# Mutational analysis of a nanobody designed against a HEAT repeat protein

Target, a HEAT repeat domain-containing protein from the TACK group (possibly a single domain): MSHVETKIIDEVAKILYENYVKEKSYSIIDRLSRVTNKELAVSALYEALRGIRNEEERAKFKEFIDIITEKLEKNDIYQIKLLALKALSGGG

Starting nanobody, numbered sequentially along the chain: QVKLEESGGGLVQAGGSLRLSCAASGRTSSILATGWFRQTPGKERELVAAISSNGGNIHYADSVKGRFTISRDNAKSTVYLQMNSLKPEDTAVYYCAAAVRGLYSAYWGPGTQVTVSS

Folding the sequences together gives this model.
Amino acid sequence: MSHVETKIIDEVAKILYENYVKEKSYSIIDRLSRVTNKELAVSALYEALRGIRNEEERAKFKEFIDIITEKLEKNDIYQIKLLALKALSGGG
Amino acid sequence: QVKLEESGGGLVQAGGSLRLSCAASGRTSSILATGWFRQTPGKERELVAAISSNGGNIHYADSVKGRFTISRDNAKSTVYLQMNSLKPEDTAVYYCAAAVRGLYSAYWGPGTQVTVSS
């Protein structure tokens, strides 16, 4: 797992915090925490993208979706559940 | 670098209560959030409750809202899950997980069994 990949997850967690958690909107966090397969994970991430209006944040979030789409072939769905956890604190 | 250990599981009658503890050691200052997950045979782990490291943000699964309370004791680096009004459906292995700064994955505890009998 590369240094670049770990940095992007913290950035995405911050984006989720700023667009949802900061305003006490937790429905996306709950959905992300419940995903059980790749298709549900990607669907939840695209739904989360809809609530992100800042173009730079949207681009970063979309980059993450592309990475997750490729990486989830390793059968570790927990990365998406852990993103939900990180978002609660703003990703550090 | 971070080690988690759950305690407080056991056998309890429906309607009873249990308090789970998740003690963290090591580089605990890197923990961004702690969550309780639970797992029954044949199913994926599901998030039950989560709390941010500063305690300002808390989330509960709908199935436990109003019955379970997550809290933290910063001095002890410990996160608690108070489980009240327990139902047989709450029977599972409960895991705590810590999301840490700069890591793609989390640290997990070994899990503690909770069994709720009718």

All structures and outcomes below were computed predictions of the interface, and none was measured in a laboratory.

Mutant 1 carried L32Y+L103F. In the starting design, the first baseline, CDR1 Leu32 touched target Gly91 and made a backbone hydrogen bond to target Ser89, while the backbone of CDR3 Leu103 bonded to target Lys86. The mutant was predicted to engage the target less strongly than the baseline. It could not be placed reliably on the target, so the cost could not be traced to either aromatic ring.

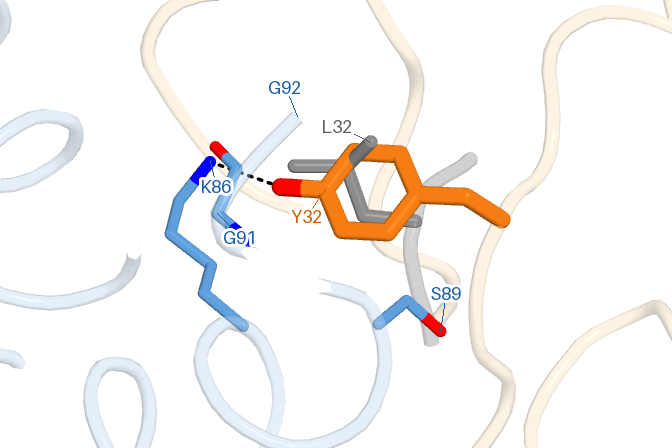
L32Y near target Lys86, Ser89 and Gly91, with the old side chain in gray, the new one in orange and target residues in blue. In every panel, a dashed line is a polar contact in that particular model; the text follows the consensus of the predictions, so the two can differ.

Mutant 2 carried A33Q+L103I. CDR1 Ala33 rested against target Leu85, and Leu103 held its backbone bond to target Lys86. The mutations severely compromised predicted affinity. The binding geometry was uncertain. A long, polar glutamine may have fitted poorly against leucine, although the branched isoleucine could also have disturbed CDR3.

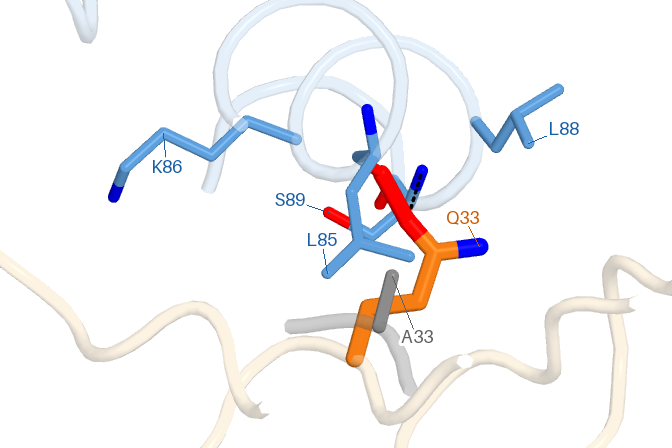
A33Q near target Leu85, Lys86, Leu88 and Ser89.

Mutant 3 carried G35L. Gly35, at the end of CDR1, only grazed target Leu85. In modelled binding, the mutation made the nanobody far inferior to the baseline. No dependable complex emerged. Although leucine would be chemically compatible with target Leu85, there was probably no room for it, either at the interface or within the nanobody.

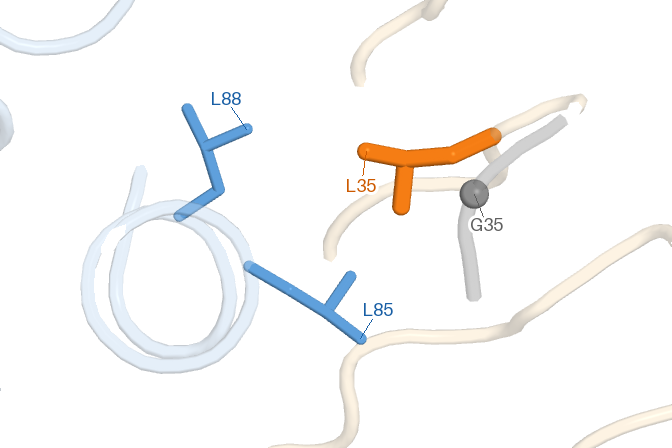
G35L near target Leu85 and Leu88.

Mutant 4 carried G102T+A106V, both in CDR3. The backbone of Gly102 hydrogen-bonded to target Asp10, and Ala106 lay against target Leu82. In silico, affinity declined relative to the baseline. The mutant's position was poorly defined. Both new residues branch close to the backbone and may have restricted the loop, but their effects were not separated.

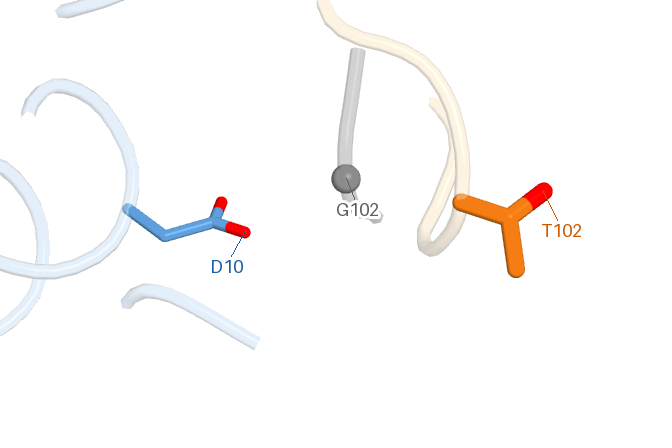
G102T near target Asp10.

Mutant 5 carried N57F+H59Y, both in CDR2. Asn57 touched target Val21 and Leu88 and hydrogen-bonded to target Lys24, Tyr26 and the Leu88 backbone. His59 hydrogen-bonded to target Asp30. Predicted binding went down, and no reliable arrangement was found. Phenylalanine cannot make the side-chain hydrogen bonds of asparagine, a plausible cause, though Tyr59 may have contributed.

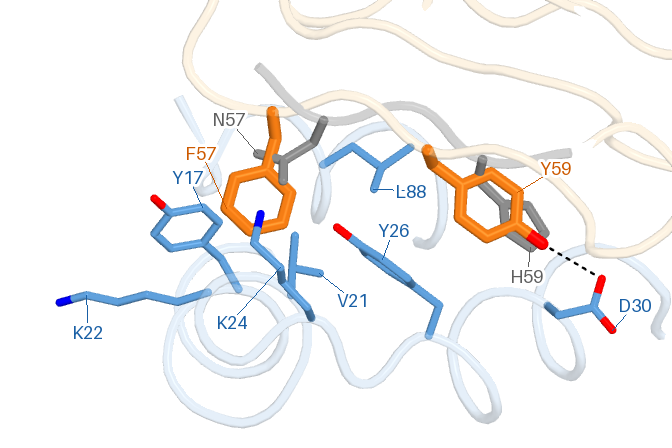
N57F+H59Y near target Val21, Lys24, Tyr26, Asp30 and Leu88.

Mutant 6 carried N57M, altering the same hydrogen-bonding asparagine on its own. It was predicted to engage the target less strongly than the baseline. Its placement was again uncertain, but the loss belonged to position 57 alone. A flexible hydrophobic chain apparently could not replace an amide with several polar partners.

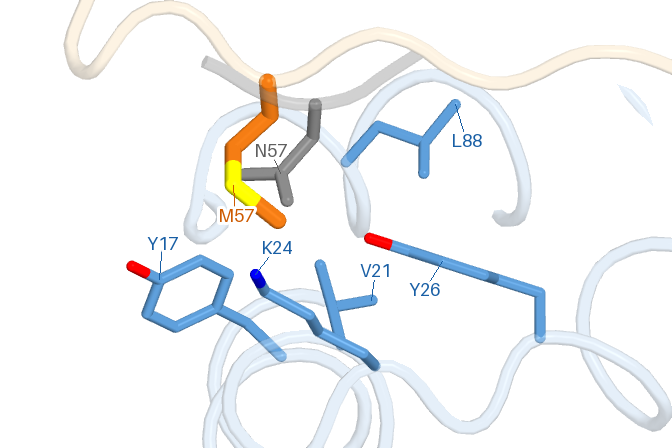
N57M near target Val21, Lys24, Tyr26 and Leu88.

Mutant 7 carried G35D, placing an acid at the glycine that skirted target Leu85. The mutation sharply reduced predicted affinity and left no well-defined complex. Burying a charge beside leucine would be costly, but the similar result with G35L suggested lack of space as the shared cause.

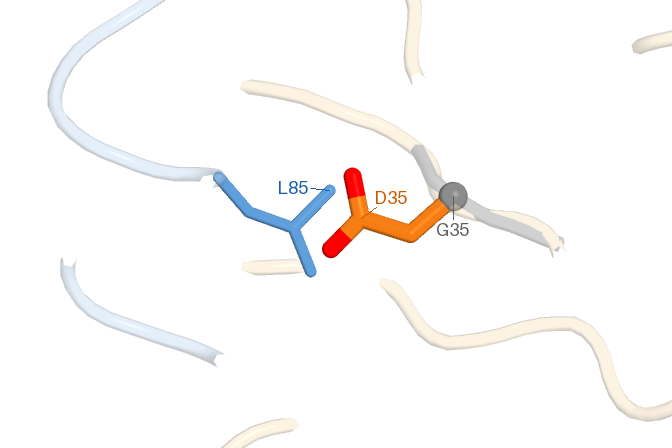
G35D near target Leu85, with the mutant laid onto the baseline's pose.

Mutant 8 carried L103Y+Y104N. Leu103 bonded through its backbone to target Lys86, and Tyr104 lay against target Met1, Ile9 and Gln79. In modelled binding, the pair made the nanobody superior to the baseline, and this mutant became the new baseline. Tyr103 kept the backbone bond, while Asn104 contacted target Thr6. Elsewhere, Leu32 gained contact with target Ser89, whereas Ser52 lost it and Asn57 lost its packing against target Leu88. A smaller polar residue may have fitted better beside the target's N-terminus, but neither mutation was tested alone.

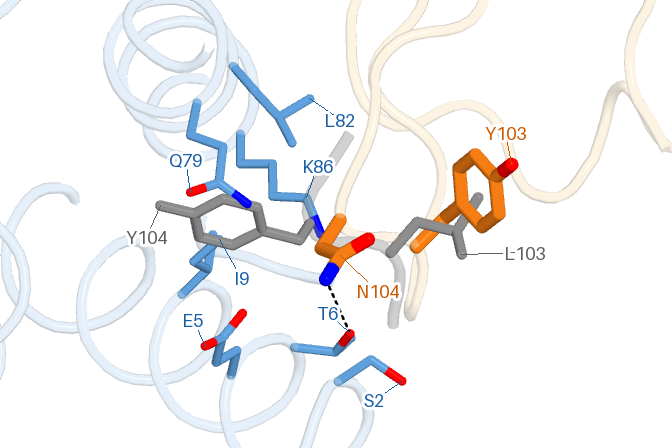
L103Y+Y104N near target Thr6, Ile9, Gln79 and Lys86.

Mutant 9 carried L32H+G35F. Leu32 lay against target Ser89 and Gly91, with a backbone bond to the serine, and Gly35 sat at the edge of target Leu85. In silico, affinity fell far below the baseline. The complex could not be modelled with confidence. Crowding by a ring at position 35 would fit the earlier results, leaving the effect of His32 unknown.

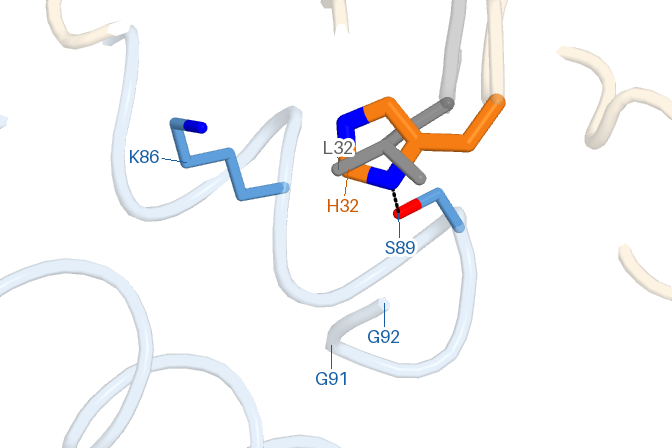
L32H near target Lys86, Ser89, Gly91 and Gly92.

Mutant 10 carried A106L. In the current baseline, Ala106 made only marginal contact with target Leu82. Predicted binding went up substantially, and the mutation was carried forward. Leu106 reached both Leu82 and Lys81 of the target. In the framework, Arg45 gained a backbone bond to target Tyr78 and Leu47 met target Leu85, although Ala33 lost a contact with target Leu88. The longer hydrophobic side chain probably filled space against the helix that alanine had left empty.

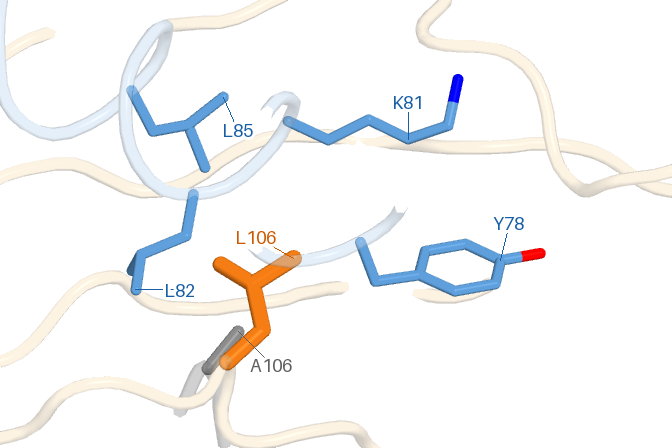
A106L near target Tyr78, Lys81, Leu82 and Leu85.

Mutant 11 carried G35L+R101A. Gly35 bordered target Leu85, and CDR3 Arg101 touched target Gly92. The mutant was predicted to engage the target far less strongly than the baseline, and it had no trustworthy placement. G35L had been highly damaging alone, so little could be inferred about the arginine.

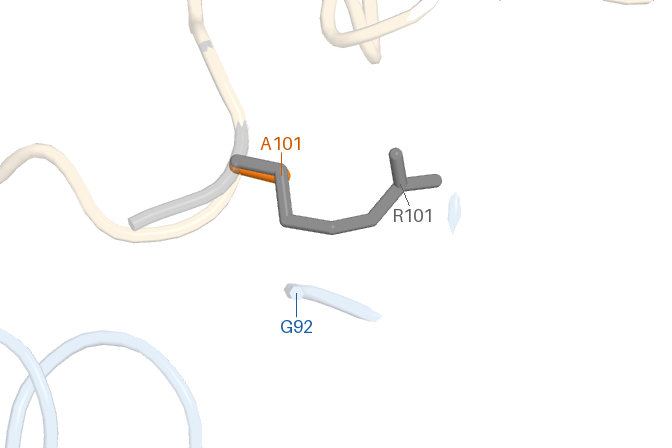
R101A near target Gly92, with the mutant laid onto the baseline's pose.

Mutant 12 carried H59I+S105T. His59 hydrogen-bonded to target Asp30, and CDR3 Ser105 to target His3. The mutations boosted predicted affinity, giving a new baseline. Both hydrogen bonds gave way to packing, with Ile59 against target Tyr26 and Thr105 against target His3. Ala50 also replaced Leu47 as a contact of target Leu85. The lost bonds may have been worth little in competition with water, compared with the added nonpolar contact, but the gain could not be divided between the two positions.

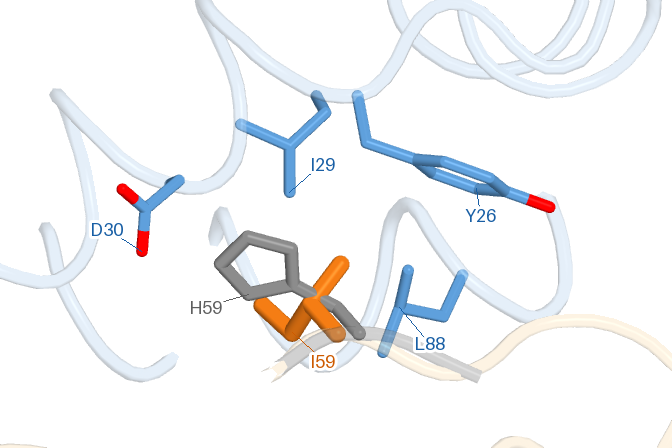
H59I near target Tyr26, Ile29, Asp30 and Leu88.

Mutant 13 carried L32E+N104L. Leu32 now touched target Lys86, Ser89, Gly91 and Gly92. Asn104 hydrogen-bonded to the backbone of target Val4 and, through its own backbone, to target Thr6 and Gln79. In modelled binding, the mutant was inferior to the baseline. Glu32 formed a salt bridge with target Lys86 but also approached the like-charged target Asp10. Leu104 lay against target Val4, Glu5 and Thr6 without the hydrogen bonds, and Thr105 left target His3. Repulsion and lost polar contacts may have outweighed the salt bridge.

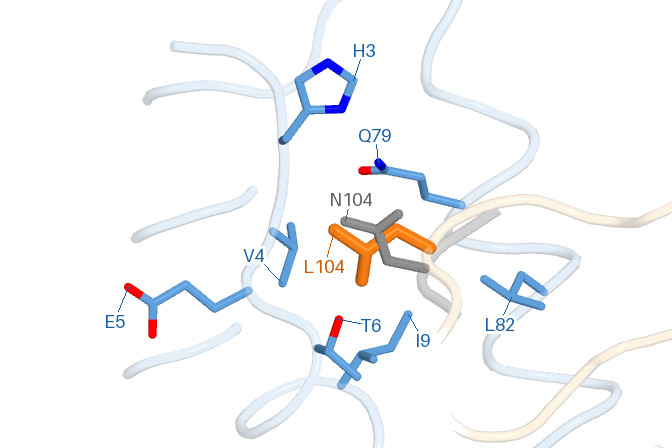
N104L near target Val4, Glu5, Thr6 and Gln79.

Mutant 14 carried I59L+A99T. Ile59 rested on target Tyr26, and CDR3 Ala99 on target Leu85. In silico, affinity declined relative to the baseline. Leu59 contacted target Ile29 and Asp30 instead of the tyrosine, and Thr99 reached target Leu82, Leu85 and Lys86. However, Leu32 lost its contacts with target Lys86 and Ser89, and framework Asp62 came close to the negative charge of target Asp30. The new side chains may have shifted the nanobody unfavorably despite touching more residues.

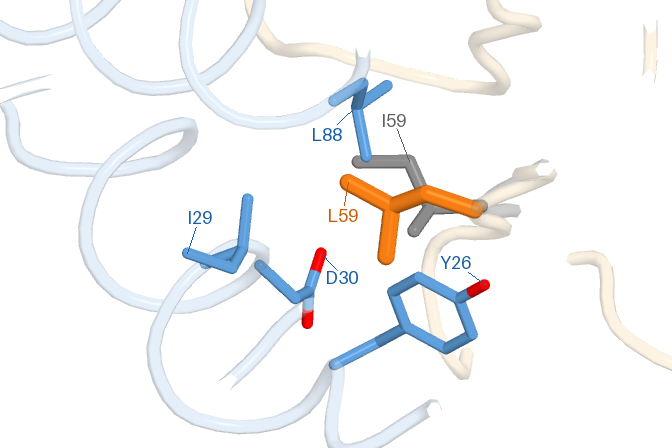
I59L near target Tyr26, Ile29, Asp30 and Leu88.

Mutant 15 carried G35L+G56A. Gly35 lay just within reach of target Leu85, and the backbone of CDR2 Gly56 bonded to target Lys24. Predicted binding dropped steeply, with no credible complex to inspect. Leu35 was probably sufficient to explain this, masking any effect of Ala56.

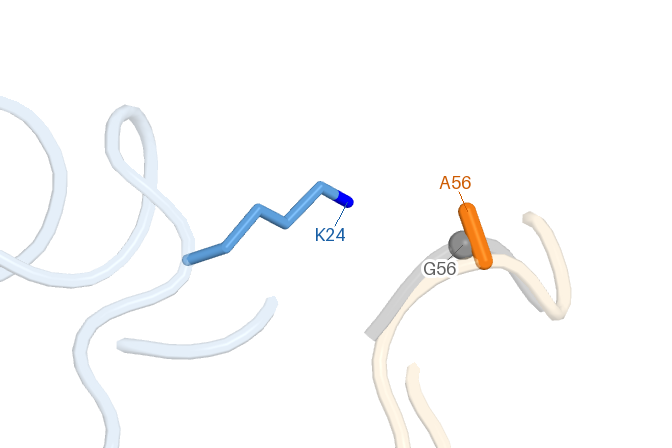
G56A near target Lys24, with the mutant laid onto the baseline's pose.

Mutant 16 carried A50V+T105D. CDR2 Ala50 touched target Leu85, and Thr105 touched target His3. The mutant was predicted to engage the target less strongly than the baseline. Val50 added contact with target Leu88, Asp105 hydrogen-bonded to target His3, and Ile59 gained neighbors. In the framework, Arg45 lost its backbone bond to target Tyr78 and Leu47 left target Ser33. These losses may have mattered, but the contacts gave no clear explanation.

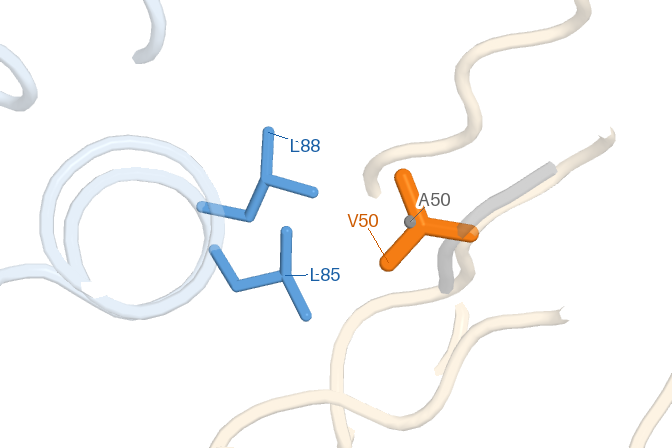
A50V near target Leu85 and Leu88.

Mutant 17 carried T34Y+L106E. CDR1 Thr34 scarcely reached target Leu85, while Leu106 sat against target Leu82. The mutations compromised predicted affinity. Tyr34 remained peripheral, and Glu106 left target Leu82 and only brushed target Tyr78. Despite some gains elsewhere, the hydrogen bonds from Arg45, Tyr103 and Asn104 to target Tyr78, Lys86 and Val4, respectively, disappeared. A charge probably suited the leucine surface poorly, consistent with mutant 10, though Tyr34 could not be excluded as a cause.

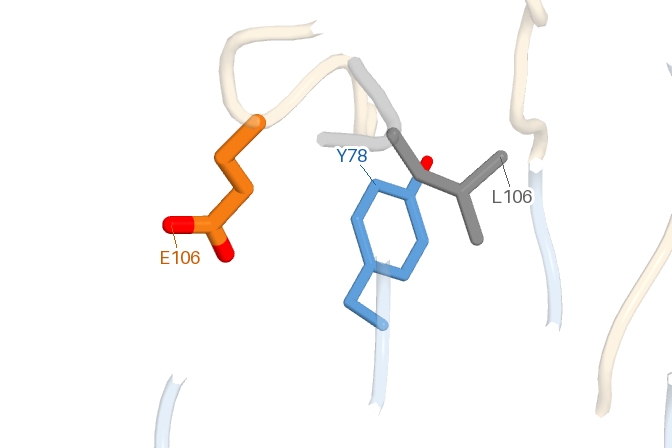
L106E near target Tyr78, with the baseline nanobody laid onto the mutant's pose.

Mutant 18 carried I51V+N57I. CDR2 Ile51 was barely in contact with target Leu88, and Asn57 held its hydrogen bonds to target Lys24, Tyr26 and the Leu88 backbone. In modelled binding, the mutant was far inferior to the baseline. Val51 stayed marginal. Ile57 preserved the packing against target Val21, Tyr26 and Leu88 but made none of the hydrogen bonds, and Gly56 also lost its bond to target Lys24. As in mutant 6, hydrophobic contact seemed unable to replace this polar network.

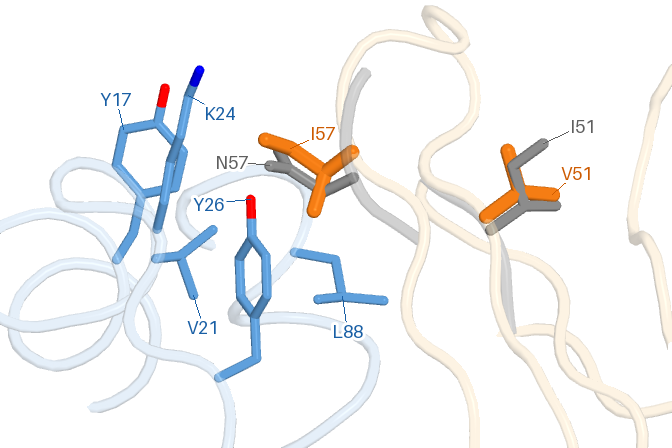
I51V+N57I near target Val21, Lys24, Tyr26 and Leu88.

Mutant 19 carried G56E+N57I, changing both CDR2 residues that hydrogen-bonded to target Lys24. In silico, affinity declined sharply relative to the baseline. Glu56 found no stable partner despite the nearby lysine, and Ile57 again packed without hydrogen bonding. Loss of the asparagine, shared with mutant 18, was the likeliest cause, although Glu56 may have added to it.

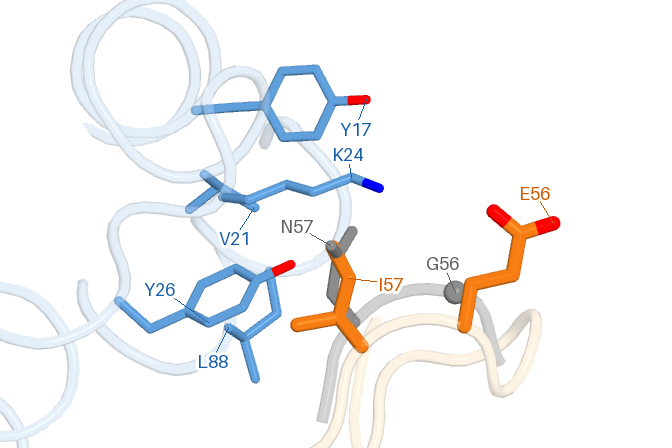
G56E+N57I near target Val21, Lys24, Tyr26 and Leu88.

The best design overall was mutant 12, which carried H59I+L103Y+Y104N+S105T+A106L relative to the start. Its interface was modelled with confidence, and its predicted binding was far better than that of the starting nanobody.

Final sequence: QVKLEESGGGLVQAGGSLRLSCAASGRTSSILATGWFRQTPGKERELVAAISSNGGNIIYADSVKGRFTISRDNAKSTVYLQMNSLKPEDTAVYYCAAAVRGYNTLYWGPGTQVTVSS

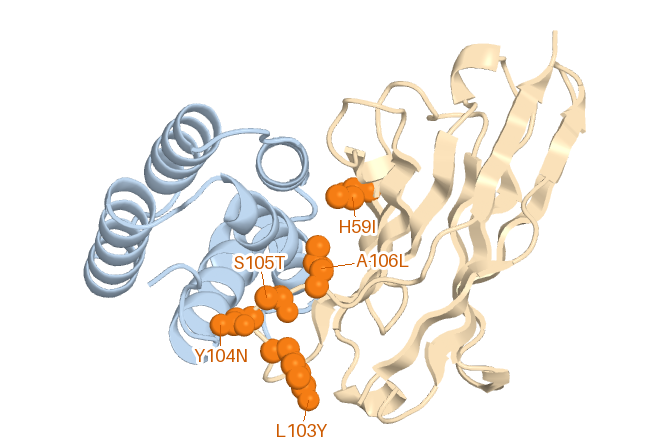
The final complex, with the target in pale blue, the nanobody in pale orange and the side chains that differ from the start as orange spheres.

Overall, the predictions favored a binder that covered the target helix from Tyr78 to Ser89 with closely fitting nonpolar side chains. Leucine at binder position 106, against target Leu82, gave the clearest gain. Around target Leu85, the preferred design kept small residues at binder positions 33, 35, 50 and 99, with the strongest evidence for Gly35. Binder Leu32 covered the end of the helix, and framework Glu44, Arg45 and Trp108 contacted target Tyr78.

Beside this helix, the predictions favored hydrogen bonds from binder Asn57 to target Lys24, Tyr26 and the Leu88 backbone, and from Asn104 to the target's N-terminal segment. Tyr103 with Asn104, and Ile59 with Thr105, were supported only as pairs. The predictions argued against adding bulk or charge at position 35 and against hydrophobic replacements for Asn57. Less conclusively, they also disfavored acidic residues at position 32, near target Asp10, and at position 106, beside target Leu82.